Antibody Fv designs against a Staufen DRBM domain

Target, a double-stranded RNA-binding (DRBM) domain of Drosophila melanogaster maternal effect protein Staufen: HMKEQLLYLSKLLDFEVNFSDYPKGNHNEFLTIVTLSTHPPQICHGVGKSSEESQNDAASNALKILSK

Starting Fv: VH: QVQLVQSGAEVKKPGASVKVSCKASGYTLDILFIHWVRQAPGQGLEWVGWILLSYDNEFYAQKFRGRVTMTRDTSISTAYMELSRLRSDDTAVYYCARIDHIPFGYRWHFDPWGRGTLVTVSS VL: QAVLTQPPSVSGAPGQRVTISCTGSSSSDFDEYDIHWYQQLPGTAPKLLIYENDDRASGVPDRFSGSKSGTSASLAITGLQAEDEADYYCQSIDDSNNTTVFGGGTQLTVL

The site comprised target strand residues Ser20, Tyr22, Phe30, Leu31, Ile33, Thr35, Gln42 to His45 and Val47, with loop residues Pro23 to His27, Glu29, Pro40 and Pro41. All structures and binding outcomes here were predicted by computer, not measured. Numbering is sequential along each chain; antibody residues are marked VH or VL, and unmarked residues belong to the target. Each design was made from the best so far, the baseline. The starting Fv could not be placed reliably on the target.

Design 1. VH Ile31Val + VH Asn57Phe + VH Ile99Glu + VL Glu32Gly was predicted to strengthen binding and became the baseline. A defined pose emerged, with VH Phe57 in CDR-H2 against His27, Glu29, Phe30 and Leu31, and VH Val31 in CDR-H1 against Ile43 and Cys44. VH Glu99 only grazed Tyr22, and VL Gly32 made no lasting contact. Replacing a polar amide with an aromatic ring plausibly suited the partly hydrophobic patch, although no mutation was isolated.

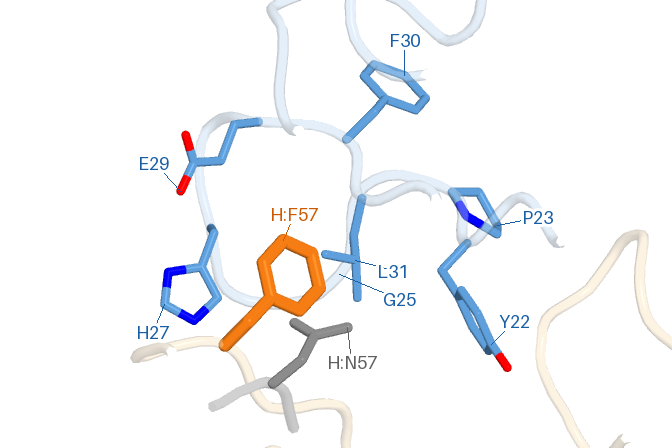
VH Asn57Phe near target Tyr22, His27, Glu29, Phe30 and Leu31, with the old side chain gray, the new one orange and target residues blue. In every panel, a dashed line is a polar contact in that particular model; the text counts only contacts that most of the models share.

Design 2. With VH Arg107Lys in CDR-H3, the modelled interaction got stronger, and the mutation was carried forward. Arginine had rested against Ser20, whereas lysine also reached Tyr22. The charge was unchanged, so the slimmer side chain probably fitted better beside the aromatic ring.

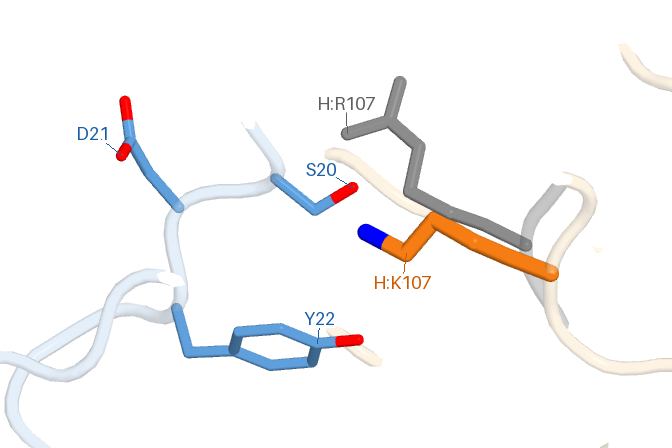
VH Arg107Lys beside target Ser20, Asp21 and Tyr22.

Design 3. VH Ile102Gly in CDR-H3 left predicted binding about the same and was not kept. Removing the side chain nearly erased this position's contact with Pro41, but neighbouring VH Pro103 came against that proline, perhaps compensating.

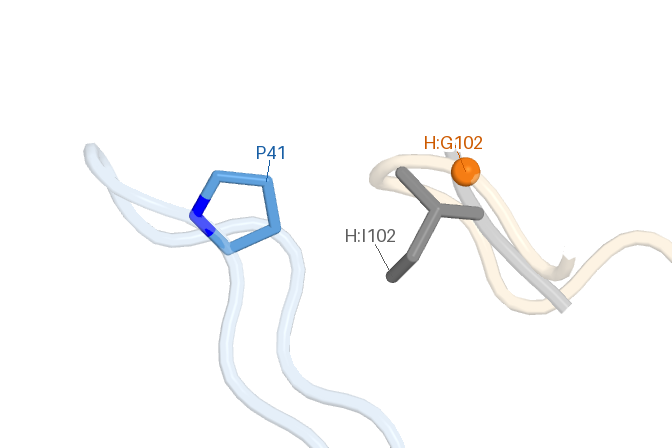
VH Ile102Gly beside target Pro41.

Design 4. VH Tyr55Glu in CDR-H2 was disfavored by the calculation. Tyrosine had hydrogen-bonded to Glu29 and lain against His45 and Val47. Glutamate stayed on His45 and hydrogen-bonded to it, but gave up Glu29 and Val47. Losing the ring's nonpolar surface and bringing a negative charge near Glu29 were both likely costs.

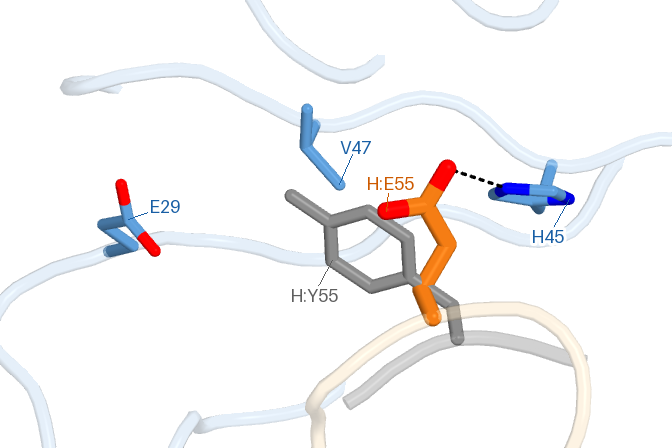
VH Tyr55Glu with target Glu29, His45 and Val47.

Design 5. VH Phe33Ile + VH Ile102Ser + VH Phe104His made little difference to the modelled interaction, and the baseline stood. In CDR-H1, VH Ile33 met Tyr22 and Ile33 as phenylalanine had, suggesting that an aliphatic side chain could serve. VH Ser102 traded the Pro41 contact for a hydrogen bond from its backbone to Thr35. VH His104 hydrogen-bonded to Glu16, where phenylalanine had leaned on Glu16 and Ser37.

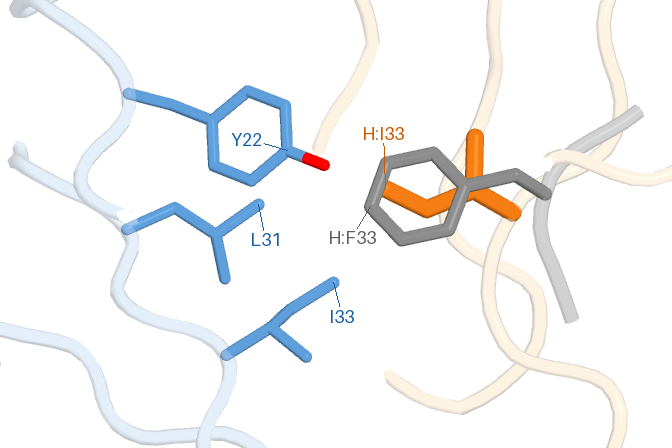
VH Phe33Ile with target Tyr22, Leu31 and Ile33.

Design 6. VH Ser54His + VH Phe104Asn + VH Lys107Leu was predicted to weaken binding greatly. Previously, VH Ser54 had brushed His45, VH Phe104 had met Glu16 and Ser37, and VH Lys107 had lain along Ser20 and Tyr22. No reliable pose remained, so contacts could not show which change was responsible.

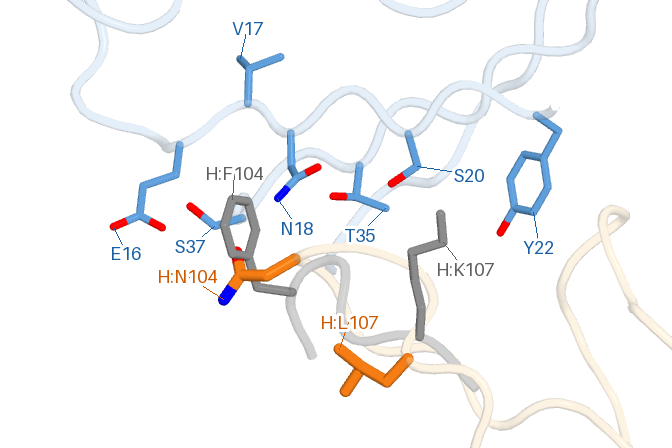
VH Phe104Asn and VH Lys107Leu with target Glu16, Ser20, Tyr22, Thr35 and Ser37.

Design 7. The calculation was roughly indifferent to VH Phe33Ile + VH Phe104His + VL Asp95Gly, which was not adopted. VH Ile33 again preserved the contacts with Tyr22 and Ile33, while VH His104 merely skimmed Asn18. VL position 95 had no persistent contact before or after. The packing of VH Phe104 therefore looked dispensable.

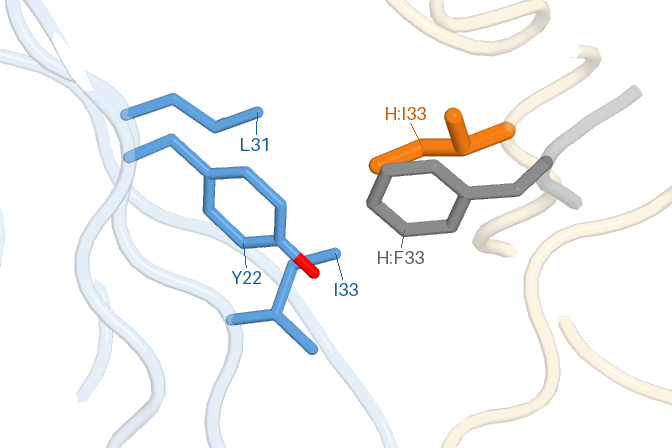
VH Phe33Ile near target Tyr22, Leu31 and Ile33.

Design 8. VH Phe57Gln made the modelled interaction much weaker. Phenylalanine had covered His27, Glu29, Phe30 and Leu31; with glutamine, the Fv could no longer be placed with confidence. This single mutation showed the position's importance, probably because a flexible, polar amide replaced the ring's broad nonpolar face poorly.

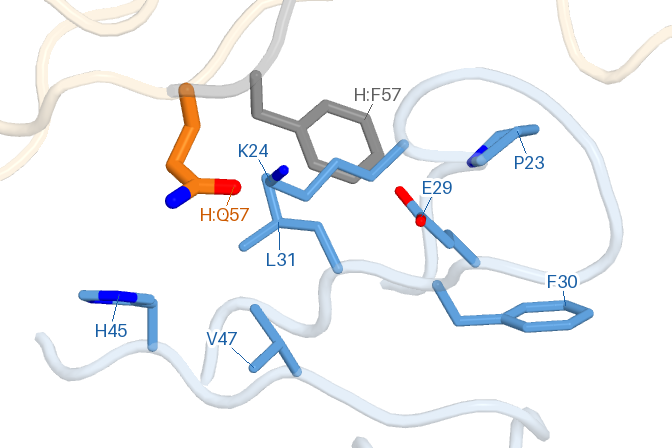
VH Phe57Gln among target Pro23, Lys24, Glu29, Phe30 and Leu31.

Design 9. VH Val31Tyr + VH Asp56His + VH Phe57Asn was disfavored by the calculation. VH Tyr31 retained valine's contacts with Ile33, Ile43 and Cys44 and added hydrogen bonding to His45. VH His56 bonded to His27 through its side chain, where aspartate had used its backbone. VH Asn57, however, kept only Leu31, and the pose shifted. The added polar contacts apparently could not offset the lost ring or the displacement.

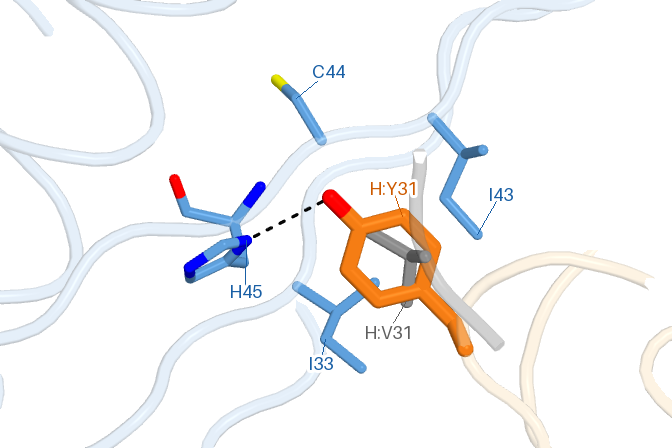
VH Val31Tyr with target Ile33, Ile43, Cys44 and His45.

Design 10. VH Val31Tyr + VH Phe57Leu + VH Glu99Phe + VH Phe104Trp was predicted to weaken binding. VH Trp104 spread across Glu16 to Asn18 and Thr35 to Ser37, and VH Tyr31 again bonded to His45. VH Leu57 touched Lys24 and Leu31 but lost His27, Glu29 and Phe30, while VH Phe99 found no stable partner. The pose shifted, and wider coverage at the edge of the site did not appear to compensate for these changes.

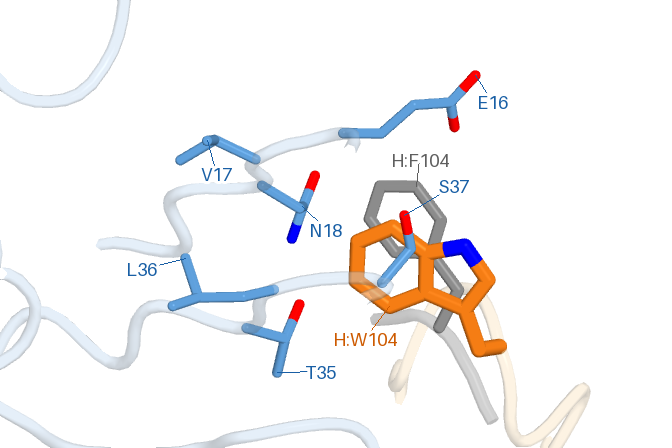
VH Phe104Trp with target Glu16 to Asn18 and Thr35 to Ser37.

Design 11. With VH Phe104Gly + VH Gly105Leu + VL Asn98Asp, the modelled interaction got far weaker. In the baseline, the VH Gly105 backbone had hydrogen-bonded to Thr35, and VL Asn98 in CDR-L3 had touched Pro23. Moving the flexible glycine along CDR-H3 may have reshaped the loop, but there was no dependable pose to check this against.

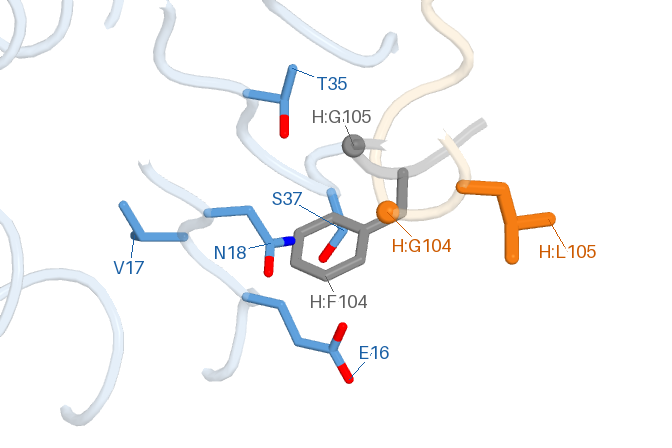
VH Phe104Gly and VH Gly105Leu near target Glu16, Asn18, Thr35 and Ser37.

Design 12. VH Val31Tyr + VH Phe57Trp + VH His101Val + VH Lys107Ser gave a weaker modelled interaction. VH Trp57 hydrogen-bonded to the Tyr22 backbone and reached Lys24 and Val47, but left His27. The shorter VH Val101 lost Ile43, and VH Ser107 lost Ser20 and Tyr22. As in the other designs carrying VH Tyr31, the pose shifted and VH Leu52 left Leu31. That tyrosine may have been too bulky, though VH position 57 always changed with it.

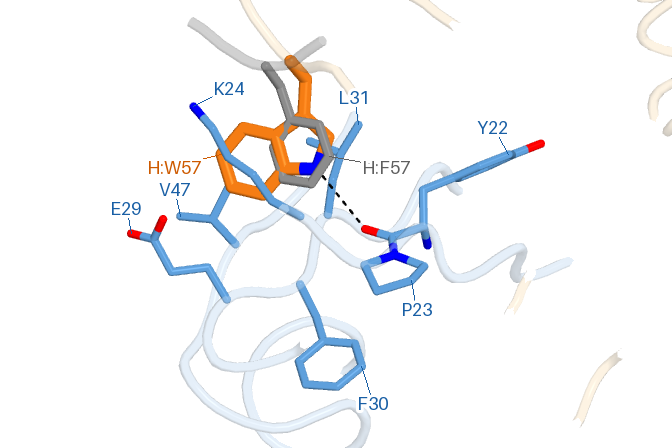
VH Phe57Trp among target Tyr22, Lys24, Glu29, Phe30, Leu31 and Val47.

Design 13. VH Leu29Tyr + VH Asp56Leu + VH Phe104Thr was strongly favored by the calculation and became the baseline. In CDR-H1, VH Tyr29 kept leucine's contact with Ile43 and extended to Pro41, lying against it and hydrogen-bonding to its backbone. VH Leu56 rested on His27 in place of aspartate's backbone hydrogen bond, and VH Glu58 gained a hydrogen bond to Asn26. VH Thr104 made no sustained contact. A closer fit to both target loops was a plausible explanation, with the individual contributions unresolved.

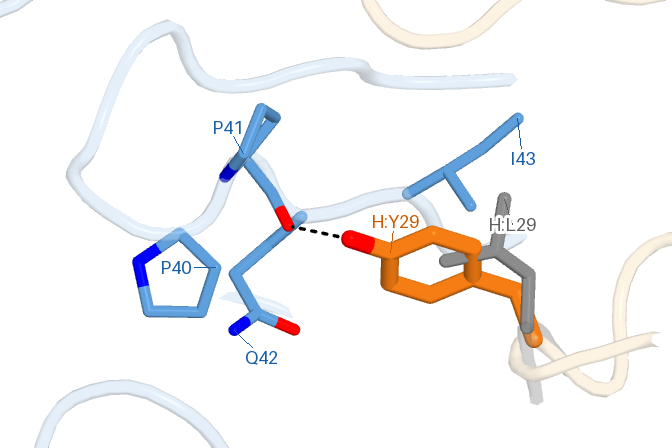
VH Leu29Tyr beside target Pro40, Pro41, Gln42 and Ile43.

Design 14. VH Asp30Asn + VH Leu52Phe + VH Trp108Tyr + VL Asn98Tyr was predicted to weaken binding sharply, and no trustworthy pose was found. VH Leu52 had sat on Leu31 and VL Asn98 on Pro23, so larger rings might have crowded the interface. VH Asp30 and VH Trp108 had lacked steady target contacts but could have supported loop shape. The cause remained open.

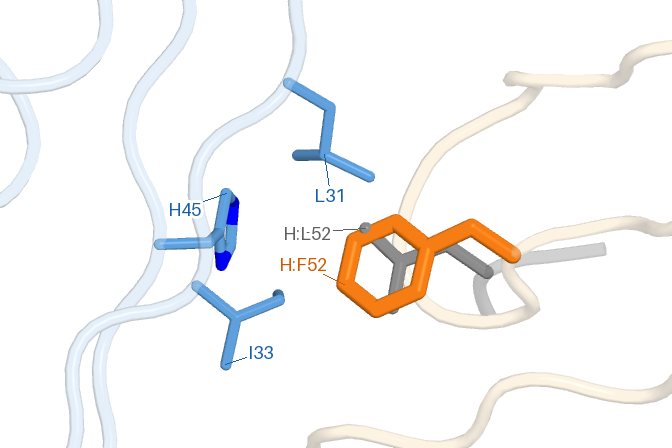
VH Leu52Phe near target Leu31, Ile33 and His45.

Design 15. VH Tyr29Val made the modelled interaction weaker, so tyrosine stayed. Valine still touched Ile43 but lost both the packing and the hydrogen bond at Pro41. This suggested that tyrosine's reach and hydroxyl group mattered, and that they contributed to the gain in design 13.

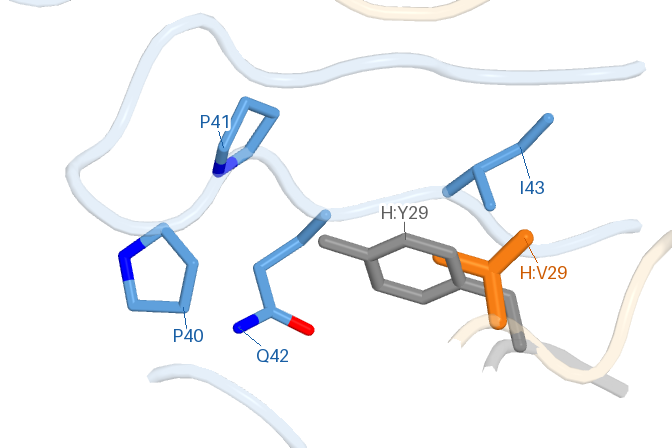
VH Tyr29Val beside target Pro40, Pro41, Gln42 and Ile43.

Design 13 was the best overall, with a confidently modelled interface and much stronger predicted binding than the start. It carried VH Leu29Tyr + VH Ile31Val + VH Asp56Leu + VH Asn57Phe + VH Ile99Glu + VH Phe104Thr + VH Arg107Lys + VL Glu32Gly.

Final Fv: VH: QVQLVQSGAEVKKPGASVKVSCKASGYTYDVLFIHWVRQAPGQGLEWVGWILLSYLFEFYAQKFRGRVTMTRDTSISTAYMELSRLRSDDTAVYYCAREDHIPTGYKWHFDPWGRGTLVTVSS VL: QAVLTQPPSVSGAPGQRVTISCTGSSSSDFDGYDIHWYQQLPGTAPKLLIYENDDRASGVPDRFSGSKSGTSASLAITGLQAEDEADYYCQSIDDSNNTTVFGGGTQLTVL

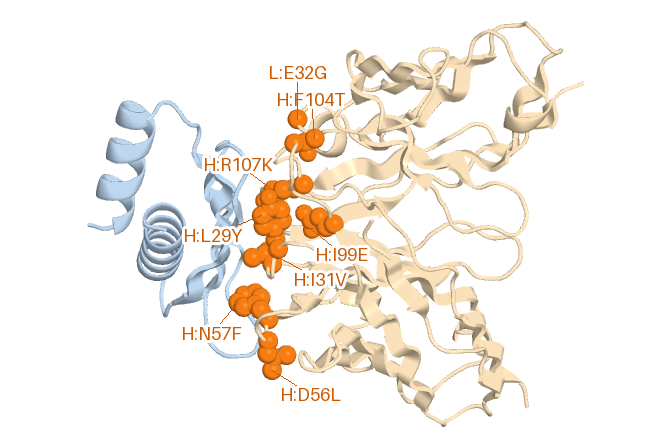
The final complex, with the target pale blue, the Fv pale orange and side chains that differ from the start as orange spheres.

The predictions favored a VH-dominated interface that covered the target's exposed strands with nonpolar side chains and hydrogen-bonded to the flanking loops. Single mutations supported phenylalanine at VH 57 against Phe30 and Leu31, tyrosine at VH 55 spanning Glu29, His45 and Val47, tyrosine at VH 29 reaching Pro41, and lysine at VH 107 beside Ser20 and Tyr22. Combined mutations pointed less firmly to compact valine at VH 31, leucine at VH 52 and VH 56, and phenylalanine or isoleucine at VH 33. Large side chains appeared unnecessary at VH 102 and VH 104. The calculations argued against polar amides at VH 57, glutamate at VH 55 and, more tentatively, added bulk at VH 31 or VH 52.